Q: A tryptophan at the end of a helix marks this site on a TfoX/Sxy family protein from a Thermoleophilia bacterium.

The target reads: MSPGTGAPEGMRNIGPTTAKWLTEVGIDSPERLRRVGAAEAYRMIKAWRPWDVTLILLWALEGAINDIDWIDVSPERRLELRREVDEVEPD

The starting nanobody reads: EVQLVESGGGLVQAGGSLRLSCVASGITISDSILAWYRQPPGNERDWVATIIKDVTKYADSVKGRFTVSRDNAKNTLYLQMNSLEPEDTATYYCWDVRRHIWGQGTLVTVSS

Computed backbone of the complex, before any changes:
């Protein structure tokens, strides 16, 4: 069984720019992205490119993992993801 | 358990220098994506720098003045701050990006 080699290009919601950003932080395959999850991947990309990303990236990553359009990520799921990534202060 | 503990903060005159330390336990810092953030009084936390492997990126406001380094033997991340300005006054935090773990912070006050 071959691992998911190659860039995450071809995943739903993931264009060339997002694929490049994933690769820069070490997420270089669809299987790696699925293992990492949307929140962790978003944090890694935002930590490396803090001026370039918005919450749309977070929805795009979640949708890519679940093979749905980012617009279809539910409001409940969006709230969960926001909590996982919006905690920049100590709790 | 993973912990990050910052130290080295204090009061320093404008134009001075200070080195912050972030000691990690429960993880190996050479395998981590680590960042420095700062929170000025009454403001939101601002990004300062991020290190992945041997490459570091800096916020424009600190580029050329601040340097990040690692000491793998001591499992410690450093932030060397030079040419300090009053605008650098903040609580400085280190952050394990992947694990979403913050240190407690260390206060830096830069007086004119």
């Amino acid at each position: 069984m071959s691992p998911g080699t190659g860039a995450p290009e071809g995943m739903r919601n993931i264009g060339p720019t997002t694929a490049k950003w994933l690769t820069e932080v070490g997420i270089d395959s669809p299987e790696r992205l699925r293992r990492v999850g949307a929140a962790e991947a978003y944090r890694m990309i935002k930590a490396w490119r803090p001026w370039d990303v918005t919450l749309i990236l977070l929805w795009a990553l979640e949708g890519a993992i679940n093979d749905i359009d980012w617009i279809d990520v539910s409001p409940e799921r969006r709230l969960e993801l926001r909590r996982e990534v919006d905690e920049v202060e100590p709790d | 358990e993973v912990q990050l503990v910052e130290s080295g903060g204090g009061l320093v005159q404008a134009g001075g220098s200070l080195r912050l330390s972030c000691v990690a336990s429960g993880i190996t810092i050479s395998d981590s994506i680590l960042a420095w953030y700062r929170q000025p009084p009454g403001n939101e936390r601002d990004w300062v720098a991020t290190i992945i492997k041997d490459v570091t990126k800096y916020a424009d406001s600190v580029k050329g003045r601040f340097t990040v380094s690692r000491d793998n033997a001591k499992n410690t991340l450093y932030l060397q701050m030079n040419s300090l300005e009053p605008e650098d006054t903040a609580t400085y935090y280190c952050w394990d990006v992947r694990r979403h773990i913050w240190g407690q912070g260390t206060l830096v006050t830069v007086s004119s």

How do they meet?

A: The nanobody's CDR2 gathers around that tryptophan, Trp48, while CDR3 lies against the target's Glu40, Arg43 and Met44. Structures and outcomes here are all computed, with each effect reflecting a model's assessment of the interface rather than a measurement. Numbering is sequential, not by an antibody scheme. Swaps are always in the nanobody, and the baseline is the best design so far.

Q: What comes of Ile52 to Trp and Val55 to Gly in CDR2, with Trp95 to Ile in CDR3?

A: The variant comes out behind in the prediction, with no reliable pose. Ile52 and Val55 originally rest against the target's Trp48, and Trp95 against its Arg43. Changing their bulk may spoil that fit.

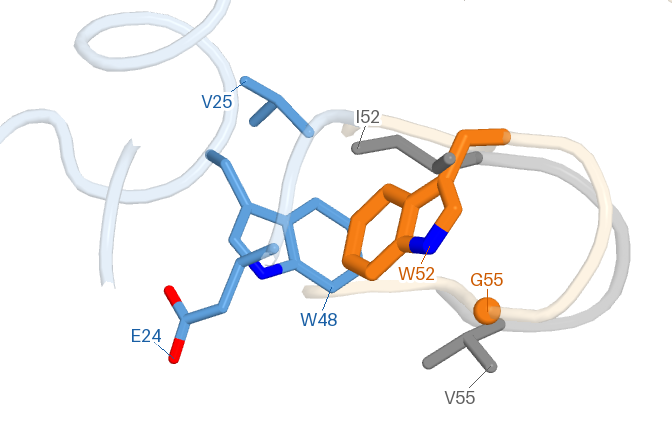
Ile52 to Trp and Val55 to Gly, overlaid on the baseline pose near Val25 and Trp48, with old side chains gray, new ones orange and target residues blue. Dashes in these pictures mark polar contacts in a single prediction; the description keeps to bonds found in a majority of the models.

Q: And Arg98 to Leu, in CDR3?

A: The calculation disfavors it and cannot place it confidently. Arg98 forms a salt bridge with the target's Glu40, and leucine probably leaves that acid without a partner.

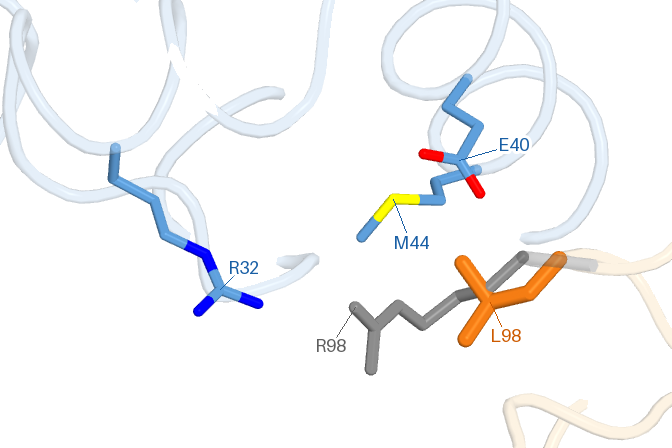
Arg98 to Leu beside the target's Arg32, Glu40 and Met44.

Q: How about Ile52 to Tyr, Val97 to Ser and His100 to Gln?

A: That is a poorer predicted binder, its pose uncertain. Val97 nestles against the target's Arg43, Met44 and Ala47, a contact that small, polar serine may weaken, though either other swap could be responsible.

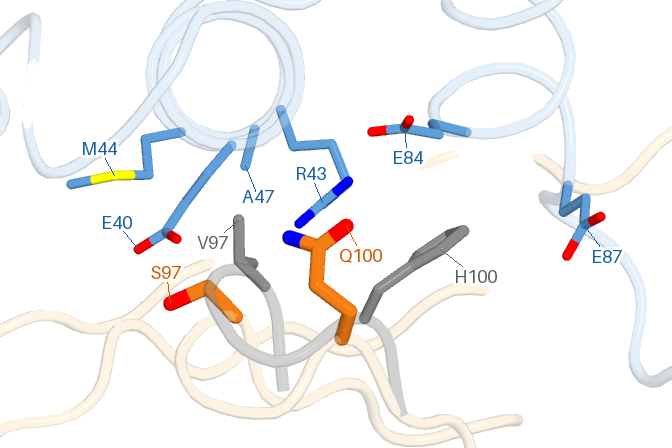
His100 to Gln and Val97 to Ser, overlaid on the baseline pose near Arg43, Met44 and Glu87.

Q: Lys57 to Tyr, Trp95 to Arg and Val97 to Leu?

A: This variant falls behind in the prediction, without a dependable pose. Arginine at 95 might be repelled by the target's Arg43, which the tryptophan lies against, but no swap is isolated.

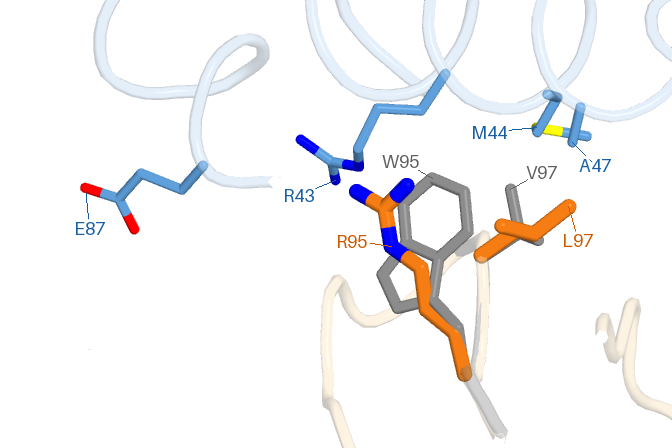
Val97 to Leu and Trp95 to Arg, overlaid on the baseline pose near Arg43, Ala47 and Glu87.

Q: What about Lys57 to Arg, Arg98 to Leu and His100 to Arg?

A: The calculation strongly favors this variant, which becomes the baseline. Arg57 keeps lysine's hydrogen bond to the target's Trp48 backbone and adds a salt bridge to Asp52. Leu98 rests on the target's Met44. Arg100 trades histidine's contacts with Glu87 for a hydrogen bond to the Glu84 backbone and a salt bridge to Glu40. Taking over that bridge may be what makes leucine acceptable now.

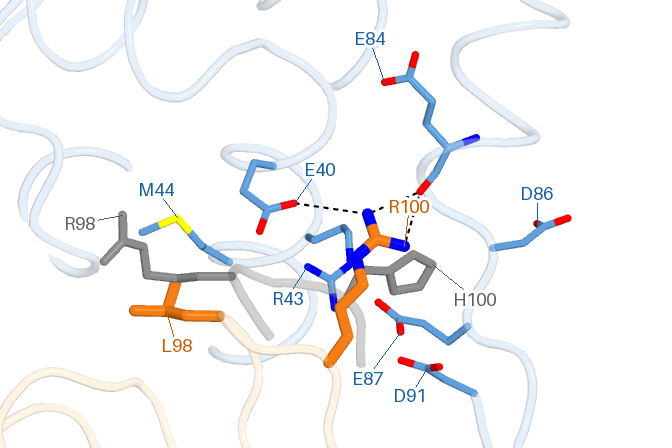
His100 to Arg and Arg98 to Leu near the target's Glu40, Arg43, Met44 and Glu84.

Q: Thr50 to Ile, in CDR2?

A: It comes out far behind in the prediction, and no convincing pose emerges. Thr50 hydrogen-bonds to the target's Ala47 backbone, and isoleucine is larger and lacks the hydroxyl that bond presumably needs.

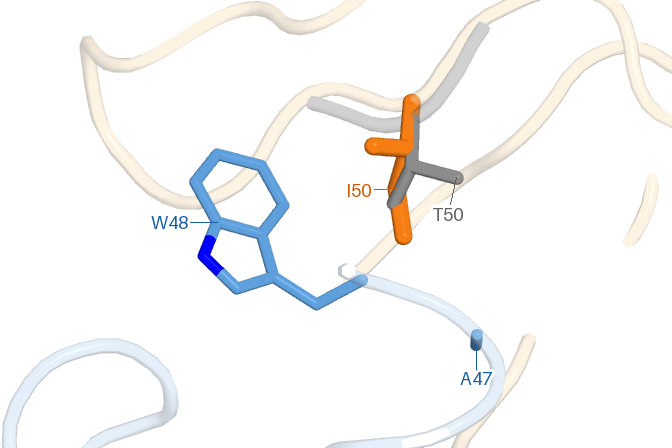
Thr50 to Ile, overlaid on the baseline pose beside Ala47 and Trp48.

Q: What does Arg57 to Asp do?

A: It makes a much poorer predicted binder, with no settled pose. Aspartate is probably too short to reach the target's Trp48 backbone, and brings negative charge toward its Asp52.

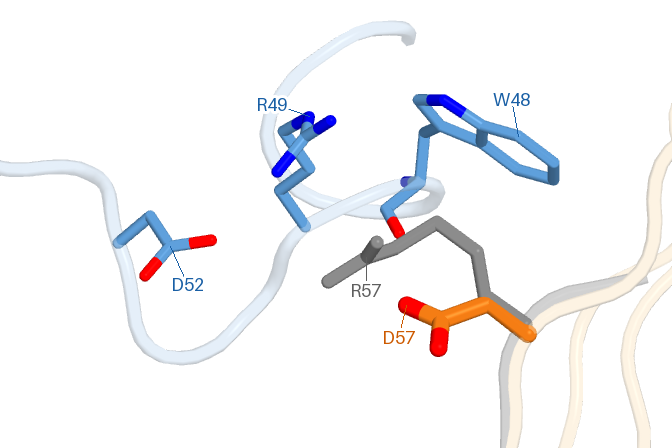
Arg57 to Asp, overlaid on the baseline pose near Trp48, Arg49 and Asp52.

Q: Ile51 to Tyr, Val55 to Met and Val97 to Phe?

A: The calculation heavily disfavors them and leaves the pose unresolved. All three add bulk. Ile51 only grazes the target, but Val97 sits against its Ala47, where a ring may not fit.

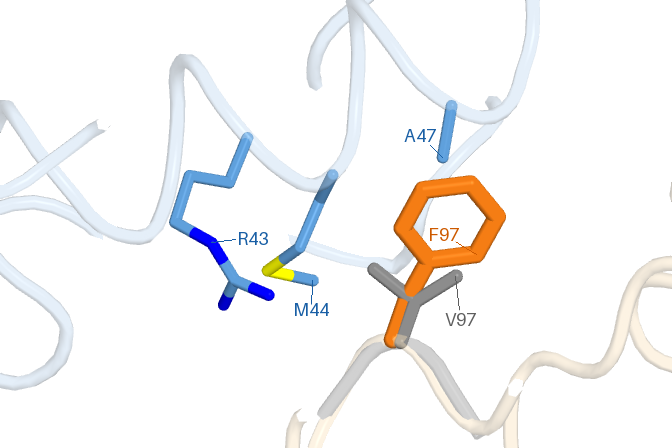
Val97 to Phe, overlaid on the baseline pose near Arg43, Met44 and Ala47.

Q: How does Ile52 to Leu fare?

A: Leucine comes out behind in the prediction. Both side chains touch the target's Val25 and Trp48, so the contacts don't explain the difference.

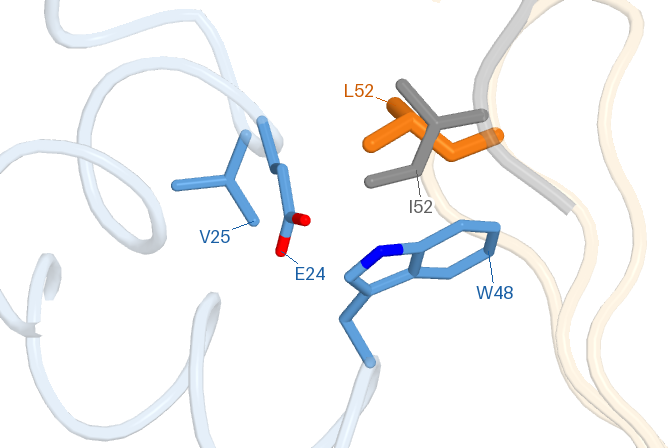
Ile52 to Leu beside the target's Glu24, Val25 and Trp48.

Q: And Val55 to Thr, Ala59 to Gly and Leu98 to Ile?

A: Together they give a better predicted binder, the new baseline. Thr55 and Ile98 keep their predecessors' contacts with the target's Trp48 and Met44, while Gly59 only brushes Trp51, which alanine pressed against. The nanobody's framework Arg45 gains contact with Pro90, perhaps through a small shift in pose.

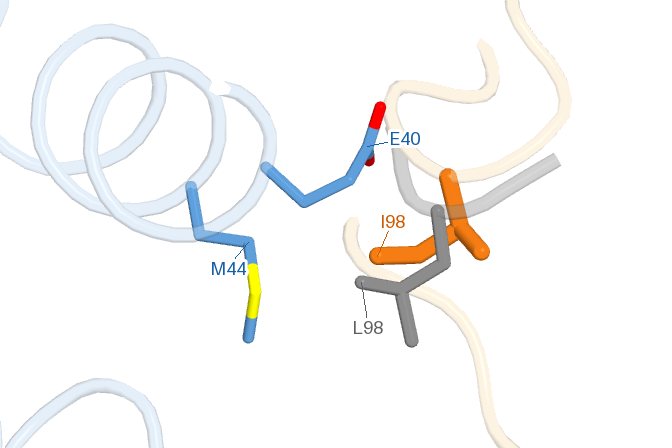
Leu98 to Ile near the target's Glu40 and Met44.

Q: Ile52 to Arg, Thr56 to Lys and Trp95 to Asp?

A: These land far behind in the prediction, with no trustworthy pose. Three charges arrive at once, and Arg52 seems ill suited to the target's nonpolar Val25 and Trp48. Asp95 might also repel its Glu87, which Trp95 now touches.

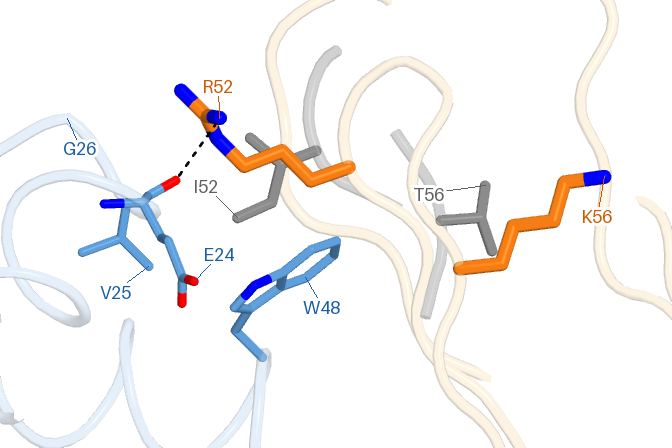
Ile52 to Arg and Thr56 to Lys near the target's Glu24, Val25 and Trp48.

Q: What happens with Gly59 to Met?

A: It is strongly disfavored by the calculation. Methionine finds no lasting contact, and the nanobody's neighboring Asp60 loses its contact with the target's Trp51. There seems to be room for glycine or alanine but little more.

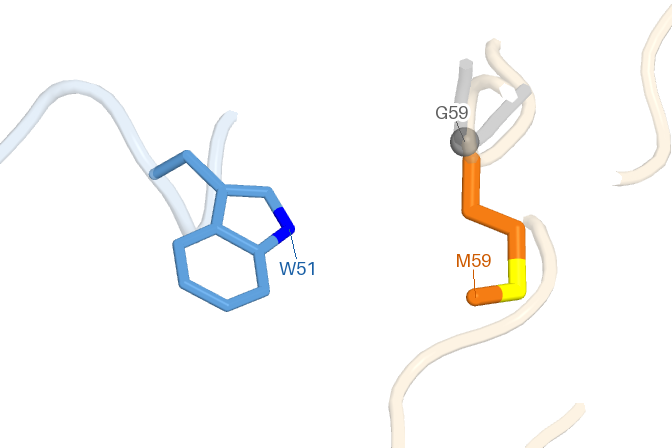
Gly59 to Met beside the target's Trp51.

Q: Ile51 to Thr, Arg57 to Lys and Ile98 to Val?

A: The result is a far poorer predicted binder that cannot be placed reliably. Lysine may miss arginine's bridge to the target's Asp52, and valine offers Met44 less surface, but the effects can't be separated.

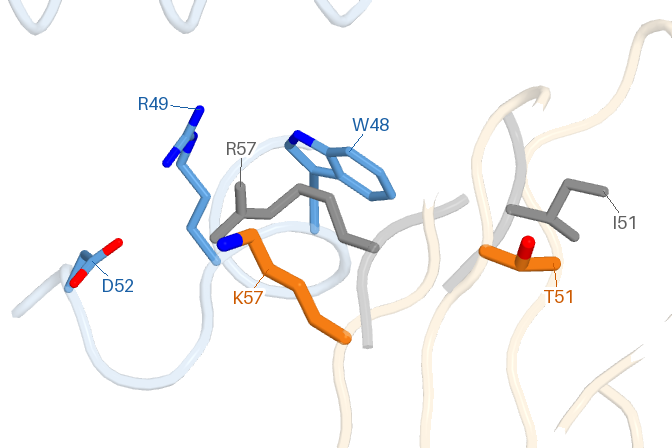
Arg57 to Lys and Ile51 to Thr near the target's Trp48, Arg49 and Asp52.

Q: Within CDR3, what of Ile98 to Asn, Arg99 to Asn and Arg100 to His?

A: The prediction is about level, so the baseline stays. Salt bridges to the target's Glu40 and Asp52 disappear, but Asn98 hydrogen-bonds to Glu40 and Val97 takes over contact with Met44, which may compensate. His100 keeps the bond to the Glu84 backbone, and neither residue at 99 makes steady contact.

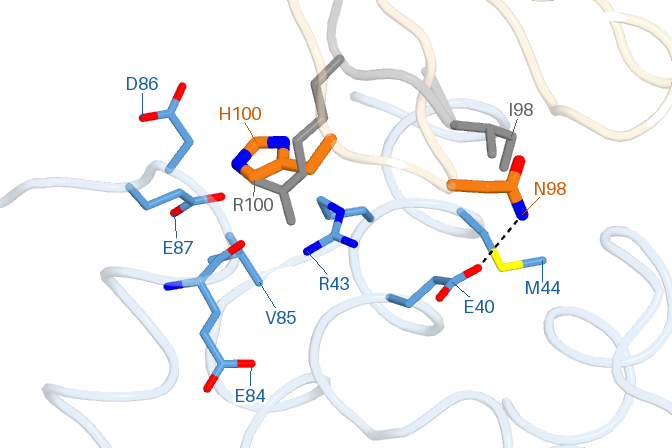
Arg100 to His and Ile98 to Asn near the target's Glu40, Met44 and Glu84.

Q: Arg57 to Lys, Gly59 to Ala and Ile98 to Leu?

A: This variant comes out far behind in the prediction, its pose in doubt. Ala59 and Leu98 both belong to an earlier baseline, so suspicion falls on lysine, which in the starting design makes no bridge to the target's Asp52.

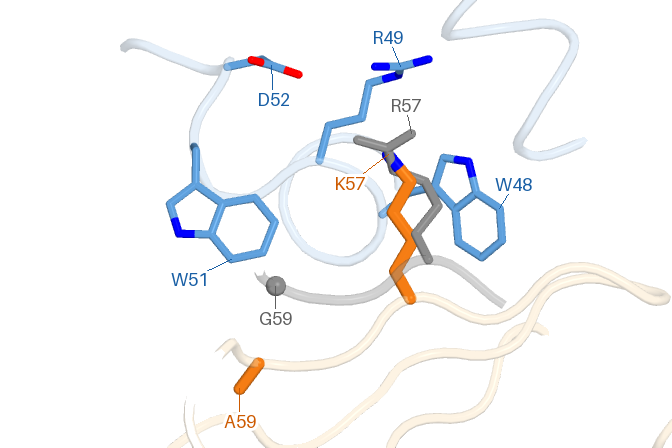
Arg57 to Lys and Gly59 to Ala near the target's Trp48, Trp51 and Asp52.

Q: And Ile98 to Leu alone?

A: The calculation favors it, and it is kept. Both side chains lie on the target's Met44, so leucine's shape may simply fit better. This suggests that the earlier gain alongside Ile98 comes from Thr55, Gly59 or both.

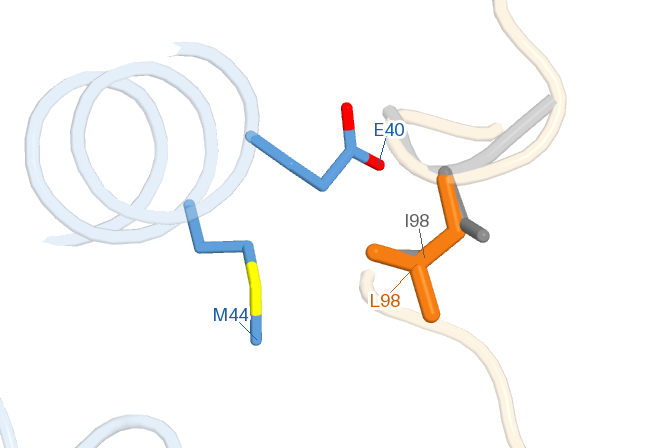
Ile98 to Leu near the target's Glu40 and Met44.

Q: Which design is best overall?

A: That last variant, a far better predicted binder than the start, with a confidently modelled interface. It carries Val55 to Thr, Lys57 to Arg, Ala59 to Gly, Arg98 to Leu and His100 to Arg.

Its sequence is: EVQLVESGGGLVQAGGSLRLSCVASGITISDSILAWYRQPPGNERDWVATIIKDTTRYGDSVKGRFTVSRDNAKNTLYLQMNSLEPEDTATYYCWDVLRRIWGQGTLVTVSS

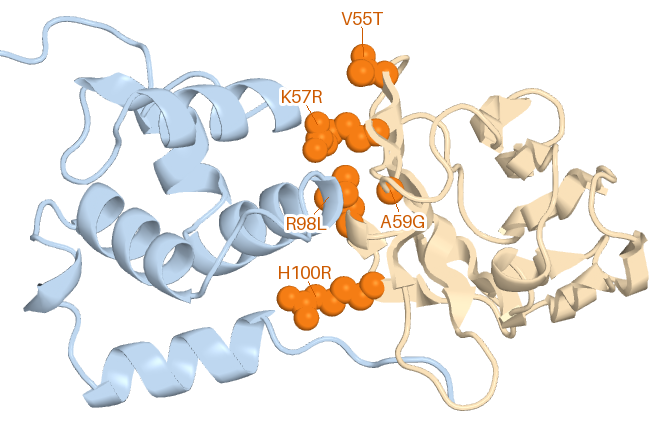
The final complex, with the target pale blue, the nanobody pale orange and side chains that differ from the start as orange spheres.

Q: What does this target want from a binder?

A: Around the target's Trp48, the predictions favor a CDR2 with threonine at 50 for a backbone hydrogen bond, isoleucine at 52 for nonpolar contact, and arginine at 57 reaching Asp52, plus compact residues at 55 and 59. In CDR3 they favor leucine at 98 against Met44, provided Glu40 has a partner such as Arg100. Trp95 and Val97 remain, though neither is varied alone, and framework Arg45 and Trp102 hold the target's tail around Pro90. They disfavor isoleucine at 50, even leucine at 52, an acid at 57, a long side chain at 59, and leaving Glu40 unpaired.